Client: Which surface does this minibinder cover on its target, the galactitol-specific IIB component of a phosphotransferase system from Eubacteriales?

The target sequence: MESKKVLICCANGVATSTFVAMKCKNKFKEMGITAEVSTCTSLEVKSKAQRMKPDLIISNVGKSIKVPEGIPVVYGVNLLSGREMDATWDEILEHLNK

The starting binder: MVMEVIKMAMKLAKKMSSKSARRLIRALRKVRIFVDNPDDVEEDDYLNLSKELSEIAKGFEGKSKTAAFLTQFFVEFNQEMAIAKREEREARNN

Modelled complex:
């Protein structure tokens, strides 16, 4: 089975990205999804997405980030806050199971 | 997630007896209020608390890497929540 690629975009890419990536990895393992999880800052998201060609971008810096065409973007700040998490996970999993 | 990290940081800070740890405990209570009442919090409220937390994090440099890292999480959390509030305002004004 081909591994999925997920790119997480945070403002600074240090502490919050570590926790979000860990939460994503644990959730994907629980759901049986094989996924490679990487992180970046908002300054590097366009260039990293061009090189990596992720299946999904999870953005903690808004949904209006500029990324390569065709890559879905999910608003990930809810994963940090705990608000509307079921709906957020449903959206993420829908994109990964296309 | 943030509530779990708040509990972790509170537990660590309460075992310490430094000025920075006492400041962190007070700042974490403010973070909890923001998490519990997000509709009452504005972009600048998040940015101001992030600045306060940044100064607290400097107080742990060279003393506790774990406390510095956990404090940095709240610096970034407030920055990212501020961005979310800004986008909500801009979407409303579209």
């Amino acid at each position: 089975m081909e591994s999925k690629k997920v790119l997480i975009c945070c403002a600074n890419g240090v502490a919050t990205s570590t926790f979000v990536a860990m939460k994503c990895k644990n959730k994907f393992k629980e759901m049986g999804i094989t996924a490679e999880v990487s992180t970046c800052t908002s300054l590097e998201v366009k260039s990293k997405a061009q090189r990596m060609k992720p299946d999904l971008i999870i953005s903690n810096v808004g949904k209006s980030i500029k990324v390569p065409e065709g890559i879905p973007v999910v608003y990930g700040v809810n994963l940090l806050s705990g608000r509307e998490m079921d709906a957020t996970w449903d959206e993420i999993l829908e994109h990964l199971n296309k | 997630m943030v509530m779990e990290v708040i509990k972790m940081a509170m537990k660590l800070a309460k075992k310490m007896s430094s000025k920075s740890a006492r400041r962190l405990i007070r700042a974490l209570r403010k973070v909890r209020i923001f998490v519990d009442n997000p509709d009452d919090v504005e972009e600048d409220d998040y940015l101001n608390l992030s600045k306060e937390l940044s100064e607290i994090a400097k107080g742990f440099e060279g003393k506790s890497k774990t406390a510095a890292f956990l404090t940095q999480f709240f610096v970034e959390f407030n920055q990212e929540m501020a961005i979310a509030k800004r986008e909500e305002r801009e979407a409303r004004n579209n």

Consultant: It covers the target helix bearing Ala15, Thr16 and Phe19, a neighbouring helical patch around Leu80, and the loop from Asn60 to Lys63. The binder's fourth helix supplies most contacts, helped by its N-terminus. Every structure and binding effect here is a computational prediction, with no experimental measurement behind it.

Client: Say we change the binder's Met1 to Ile and Glu76 to Leu. Gain, loss, or no real change in predicted binding?

Consultant: A predicted loss. Ile1 keeps methionine's contacts at the N-terminus and adds backbone hydrogen bonds. In the fourth helix, Glu76 hydrogen-bonds to the target's Thr16 side chain and the backbone of Ala15 and Thr16. Leucine can only lean against them, which probably explains the loss.

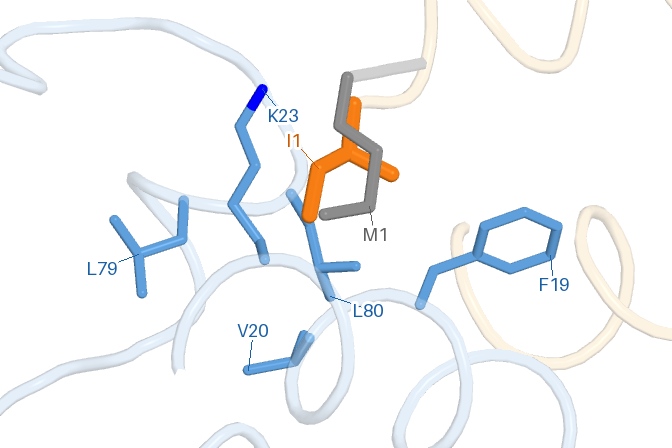
Met1 to Ile near target Phe19, Lys23 and Leu80, with the old side chain gray, the new one orange and target residues blue. Dashes in these pictures mark polar contacts in a single prediction; the text counts only contacts that most of the models share.

Client: Is the target expected to be bound less tightly after Val2 to Ala, Phe69 to Tyr, Met81 to Phe and Glu87 to Asp?

Consultant: Yes, less tightly, by prediction. Ala2 loses contact with target Ser81, Tyr69 with target Thr18, and the shorter Asp87 with target Gly62. Phe81 gains packing around target Leu80, apparently too little to compensate.

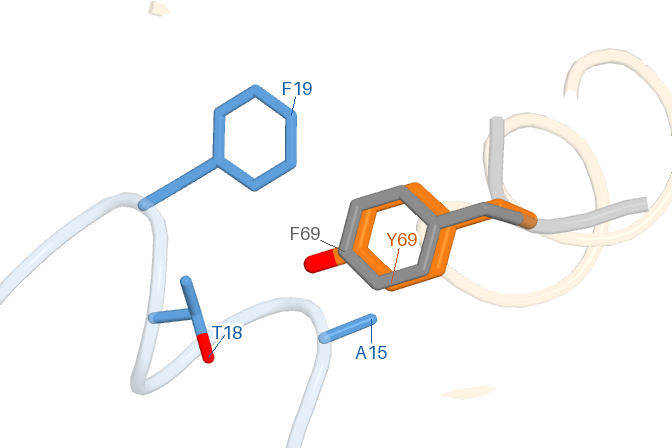
Phe69 to Tyr beside target Ala15, Thr18 and Phe19.

Client: Relative to the best design so far, would Glu76 to Tyr with Phe77 to Trp be expected to raise or lower binding?

Consultant: Lower it sharply, most likely. No reliable complex emerges. Tyrosine removes the carboxylate that binds target Ala15 and Thr16, and tryptophan adds bulk where Phe77 rests on target Leu80. Either could be responsible.

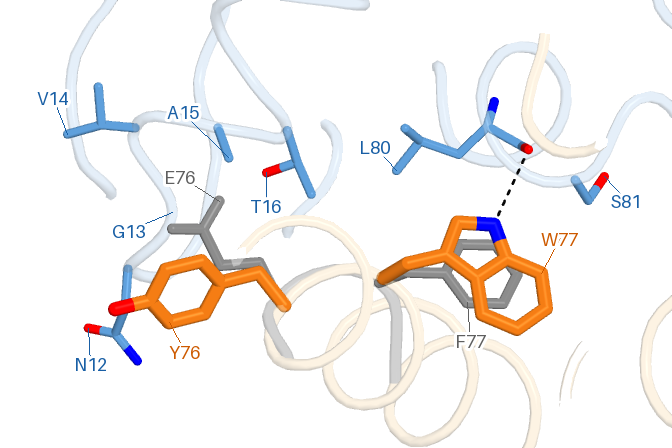
Glu76 to Tyr and Phe77 to Trp near target Ala15, Thr16 and Leu80.

Client: Suppose we make Met1 to Trp, Val2 to Ser, Phe69 to Ser and Ile83 to Lys. Gain, loss, or no real change?

Consultant: A large predicted loss, with the binder's placement uncertain. The original residues make nonpolar contacts, including Phe69 with target Phe19 and Ile83 with target Val61. Serine and lysine are plausibly poor substitutes there, though no single change can be blamed.

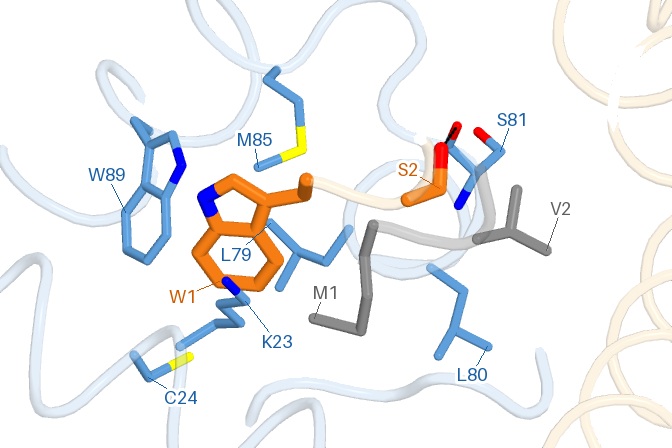
Met1 to Trp and Val2 to Ser near target Lys23, Leu80 and Ser81.

Client: Does the modelled grip loosen after Asp39 to Glu, Glu76 to Gln, Gln79 to Arg and Glu87 to Met?

Consultant: Yes, it is predicted to loosen greatly, leaving no dependable binding geometry. Asp39 has no steady contact to lose, but Glu76, Gln79 and Glu87 hydrogen-bond to target Thr16, Asn12 and Lys63 respectively. Glutamine keeps glutamate's shape without its charge, so charge at binder position 76 may matter, although the other changes obscure this.

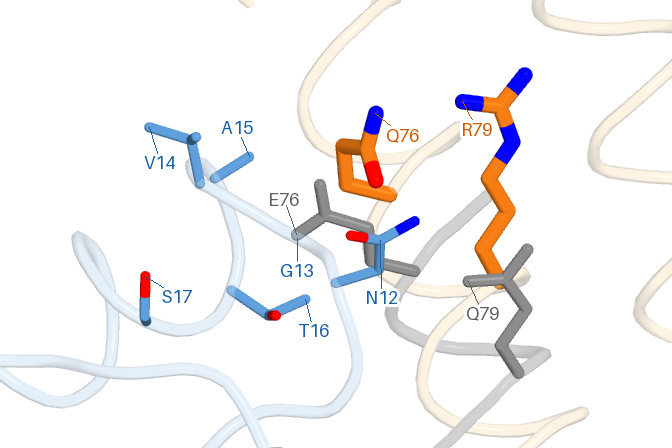
Glu76 to Gln and Gln79 to Arg near target Asn12, Ala15 and Thr16.

Client: Would Val2 to Arg with Phe73 to Arg be predicted to raise or lower binding?

Consultant: Lower it greatly, in all likelihood. The model cannot settle on a complex. Val2 touches target Ser81, while Phe73 sits centrally among target Ala15, Thr16, Phe19 and Leu80. Burying a charge in that largely nonpolar hollow is the likelier problem.

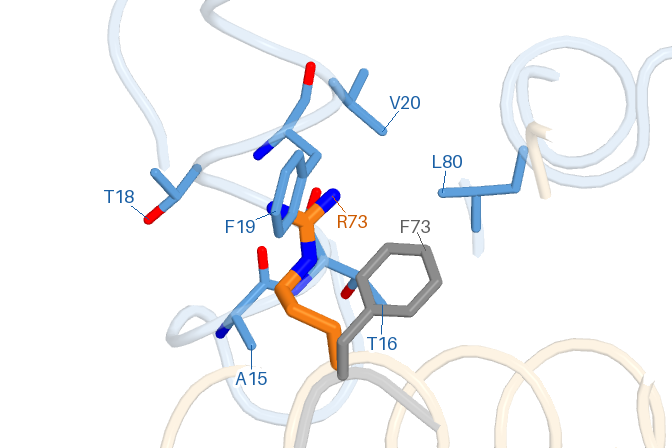
Phe73 to Arg, overlaid on the earlier pose, among target Ala15, Thr16, Phe19 and Leu80.

Client: Say we introduce Glu80 to Tyr and Glu87 to Asp. Gain, loss, or neither?

Consultant: A computed loss. Tyr80 reaches the target's Leu80 and Ala11 backbone but gives up glutamate's hydrogen bond to target Thr16. Asp87 loses its bond to the target's Lys63 backbone, perhaps because it is too short. The starting binder remains the best design so far.

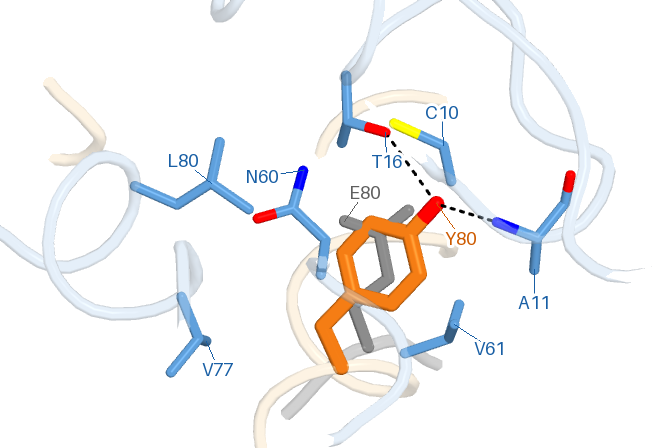
Glu80 to Tyr near target Ala11, Thr16, Asn60 and Leu80.

Client: Is the target predicted to be held less tightly after Met1 to Glu and Val41 to Ser?

Consultant: No, more tightly, the prediction says. Glu1 trades methionine's packing around target Phe19 for a salt bridge with target Lys23, and binder Glu76 gains a hydrogen bond to the target's Val14 backbone. Binder loop position 41 has no steady contact either way. The salt bridge is a plausible cause, though not isolated. Both changes carry forward.

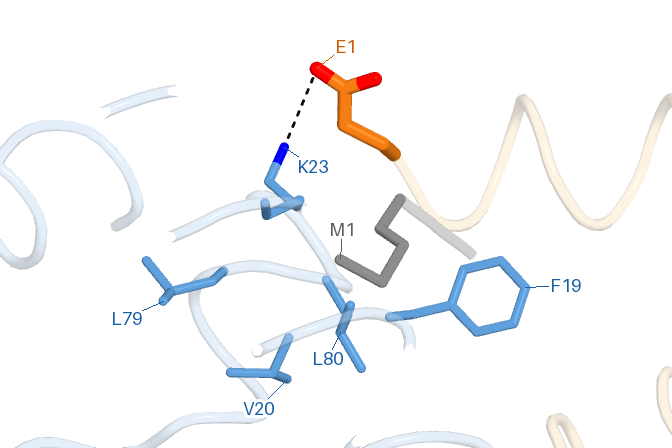
Met1 to Glu near target Phe19, Val20 and Lys23.

Client: Against that design, is Glu76 to Met with Phe77 to Trp expected to raise or lower binding?

Consultant: Lower it steeply, most likely, with no trustworthy arrangement of the two chains. Glu76 binds the target backbone from Val14 to Thr16, where a helix begins and exposed amide groups welcome a negative charge. Methionine cannot supply that, and tryptophan may also crowd target Leu80.

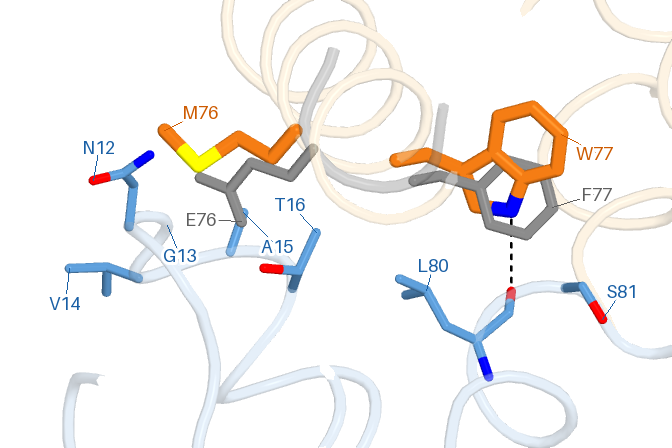
Glu76 to Met and Phe77 to Trp near target Val14, Ala15, Thr16 and Leu80.

Client: Suppose we build in Phe73 to Trp and Glu80 to Val. Gain, loss, or no real change?

Consultant: A predicted loss. Trp73 touches the same target residues as phenylalanine, but Val80 forfeits the hydrogen bond to target Thr16, as tyrosine did. That is a reasonable suspect, although binder Phe69 also slips off target Phe19, possibly displaced by the larger ring.

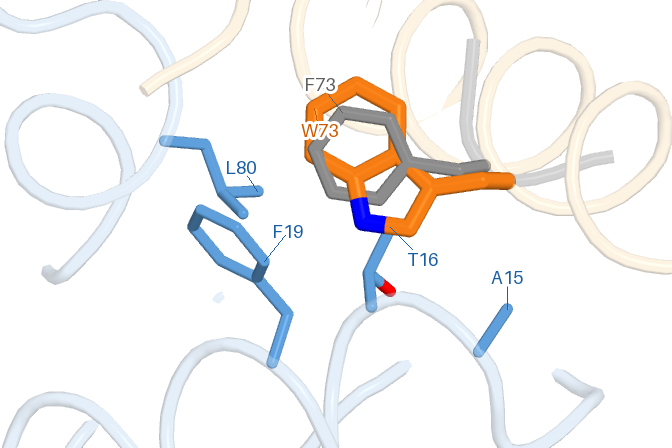
Phe73 to Trp among target Ala15, Thr16, Phe19 and Leu80.

Client: Is the computed binding weaker after Ser17 to Asn and Ser20 to Lys?

Consultant: No, it is predicted to be about equally tight. These binder positions, in a loop and the second helix, make no steady target contact before or after. Neither change is kept.

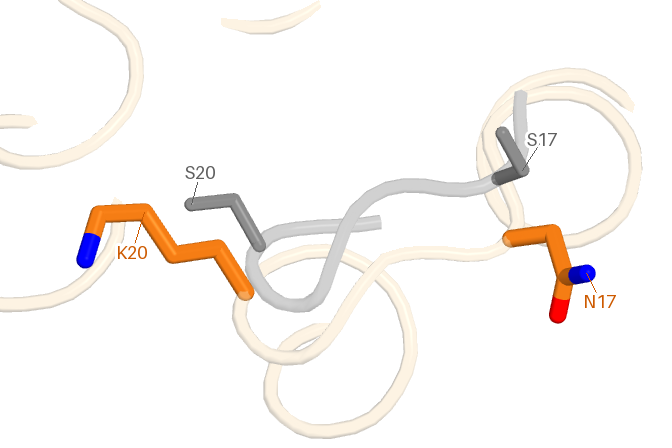
Ser17 to Asn and Ser20 to Lys, with no target residue close enough to draw.

Client: Would Ala84 to Phe with Glu88 to Arg be expected to raise or lower binding?

Consultant: Raise it, most likely. Late in the fourth helix, Ala84 only grazes target Tyr75 and Val77, whereas phenylalanine packs against both and target Arg83, apparently filling spare room. Arg88 swaps a salt bridge with target Arg83 for one with target Glu84. It sits near Arg83's like charge, but binder Asp39 now pairs with that arginine. Both changes join the best design so far.

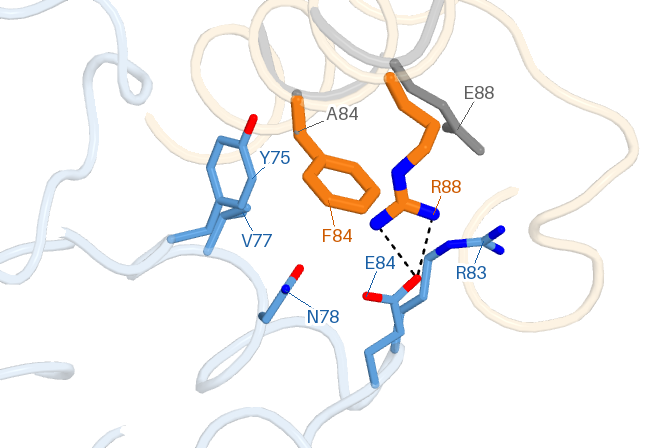
Ala84 to Phe and Glu88 to Arg near target Tyr75, Val77, Arg83 and Glu84.

Client: Say we make Phe73 to Met and Glu87 to Leu. Gain, loss, or neither?

Consultant: A large predicted loss, without a credible pose. Methionine removes the ring lying against target Phe19 and Leu80. Leucine cannot reproduce Glu87's hydrogen bonds to the target's Tyr75 and Lys63 backbone. Both could contribute.

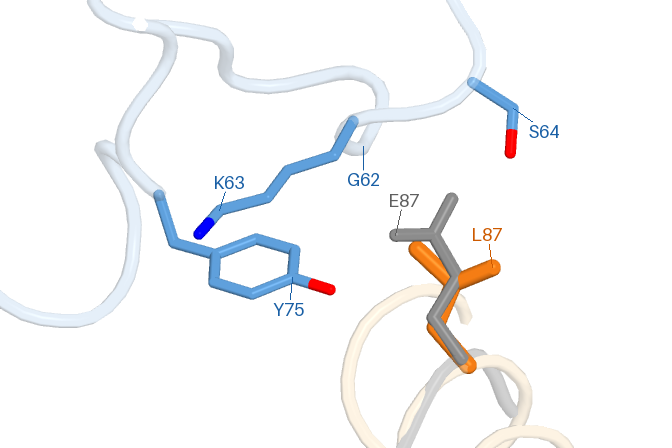
Glu87 to Leu, overlaid on the earlier pose, near target Gly62, Lys63, Ser64 and Tyr75.

Client: Is the target expected to be bound less tightly after Ser17 to Gly and Pro38 to Gly?

Consultant: No, about as tightly, by computation. Binder position 17 stays clear of the target, and Gly38 loses most of proline's contact with target Arg83, suggesting that this loop contact contributes little. The mutant is set aside.

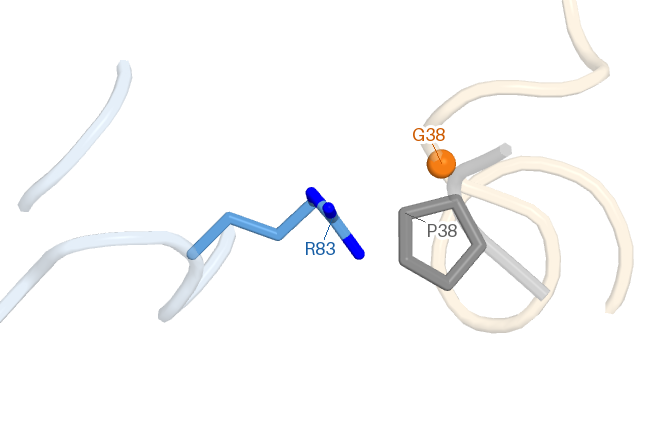
Pro38 to Gly beside target Arg83.

Client: Is Phe84 to Glu with Arg88 to Glu predicted to raise or lower binding?

Consultant: Lower it, most likely. Both glutamates form salt bridges with target Arg83, but the ring's packing on target Tyr75 and Val77 disappears, as do the bridges from binder Arg88 and Asp39. Extra acids around one arginine seem a poor exchange.

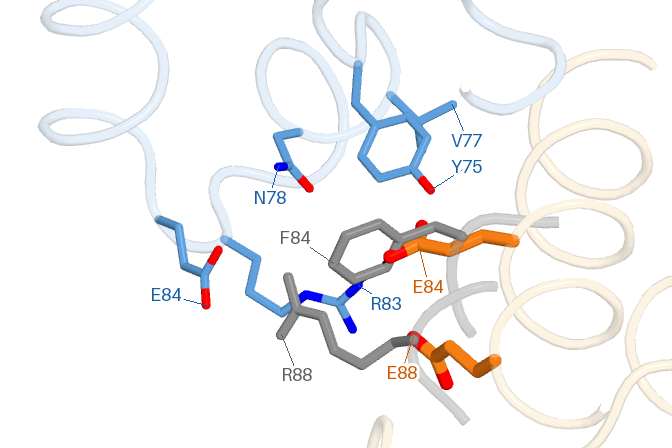
Phe84 to Glu and Arg88 to Glu near target Tyr75, Val77, Arg83 and Glu84.

Client: Suppose we combine Phe34 to Leu, Val35 to Ala, Pro38 to Gly and Asp39 to Phe. Gain, loss, or no real change?

Consultant: A predicted gain. Leu34 and Ala35, in the second helix, make no steady target contact. In the following loop, Phe39 packs against target Ser81, the backbone at Gly38 and Phe39 hydrogen-bonds to target Arg83, and binder Asp40 takes over Asp39's salt bridge. Glycine may let the loop adjust, though it brought no gain in the earlier mutant. All four changes carry forward.

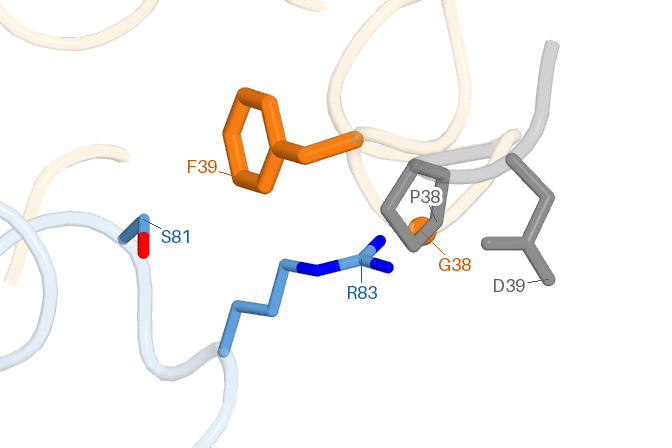
Asp39 to Phe and Pro38 to Gly near target Ser81 and Arg83, with the old binder overlaid on the new pose.

Client: Is the target predicted to be held less tightly after Glu1 to Met and Phe77 to Trp?

Consultant: Yes, far less tightly, as modelled. Glu1 by now only brushes target Lys23, and methionine regains packing around target Phe19. Trp77 hydrogen-bonds to target Leu80 but loses target Val77 and Ser81. Binder Phe73 also leaves Leu80, and binder Gly38 and Asp40 release target Arg83. The bulkier ring may be disturbing the fit, though it never appears alone.

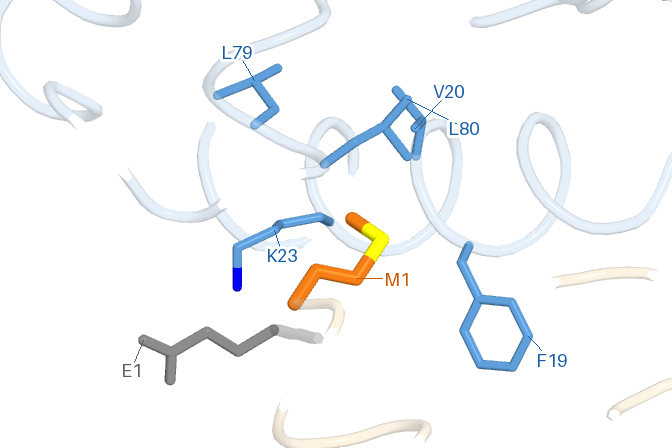
Glu1 to Met near target Phe19, Val20 and Lys23.

Client: Would Gln72 to Leu with Glu87 to Gln be expected to raise or lower binding?

Consultant: Lower it greatly, most likely, with no convincing complex. Gln72 hardly meets the target, whereas Glu87 hydrogen-bonds to target Ser64, Tyr75 and the Lys63 backbone. Glutamine replaces one accepting oxygen with a donor and removes the charge, which may spoil that network.

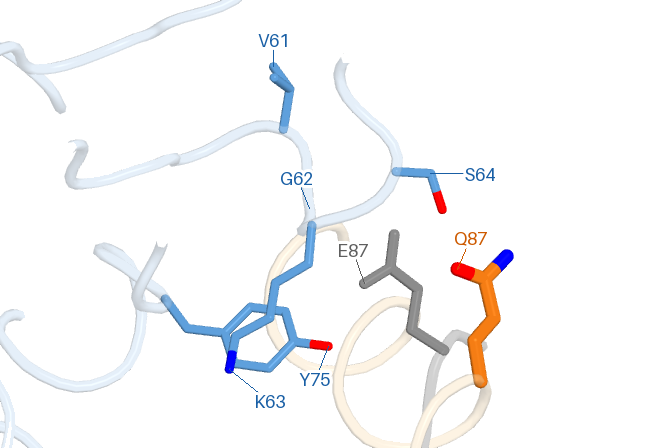
Glu87 to Gln, overlaid on the earlier pose, near target Lys63, Ser64 and Tyr75.

Client: Which design comes out best overall?

Consultant: The one combining Met1 to Glu, Phe34 to Leu, Val35 to Ala, Pro38 to Gly, Asp39 to Phe, Val41 to Ser, Ala84 to Phe and Glu88 to Arg. It is predicted to bind far better than the start, with a confidently modelled interface.

Its sequence: EVMEVIKMAMKLAKKMSSKSARRLIRALRKVRILADNGFDSEEDDYLNLSKELSEIAKGFEGKSKTAAFLTQFFVEFNQEMAIFKRERREARNN

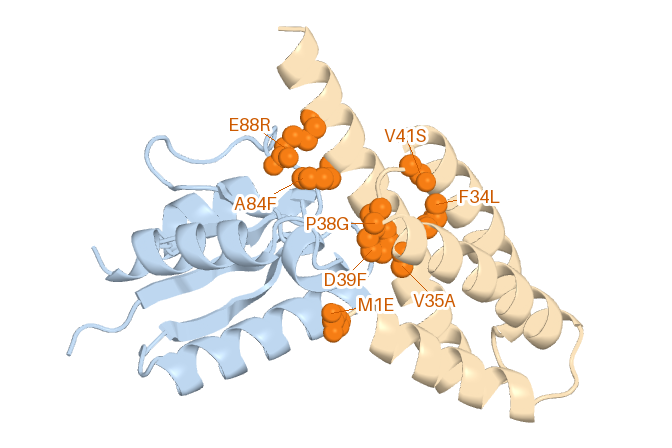
The final complex, with the target pale blue, the binder pale orange and side chains that differ from the start as orange spheres.

Client: What does this target want from a binder?

Consultant: The predictions favor a helix that alternates phenylalanines with glutamates. Binder Phe69, Phe73 and Phe77 cover the nonpolar surface around target Ala15, Phe19 and Leu80, and Phe84 extends the packing to target Tyr75 and Val77. Binder Glu76 caps the target helix at Val14 to Thr16, Glu80 bonds to target Thr16, and Glu87 holds target Lys63, Ser64 and Tyr75.

At the edges, they favor binder Arg88 opposite target Glu84, and a binder loop with Gly38, Phe39 and Asp40 against target Ser81 and Arg83. Binder Glu1 arrives with a predicted gain, but its salt bridge fades.

They disfavor replacing any of the three helix glutamates, even conservatively, putting tryptophan at binder position 77, or putting charge at binder positions 73 and 84. Because every mutant combines changes, these preferences are inferences from patterns across the mutants.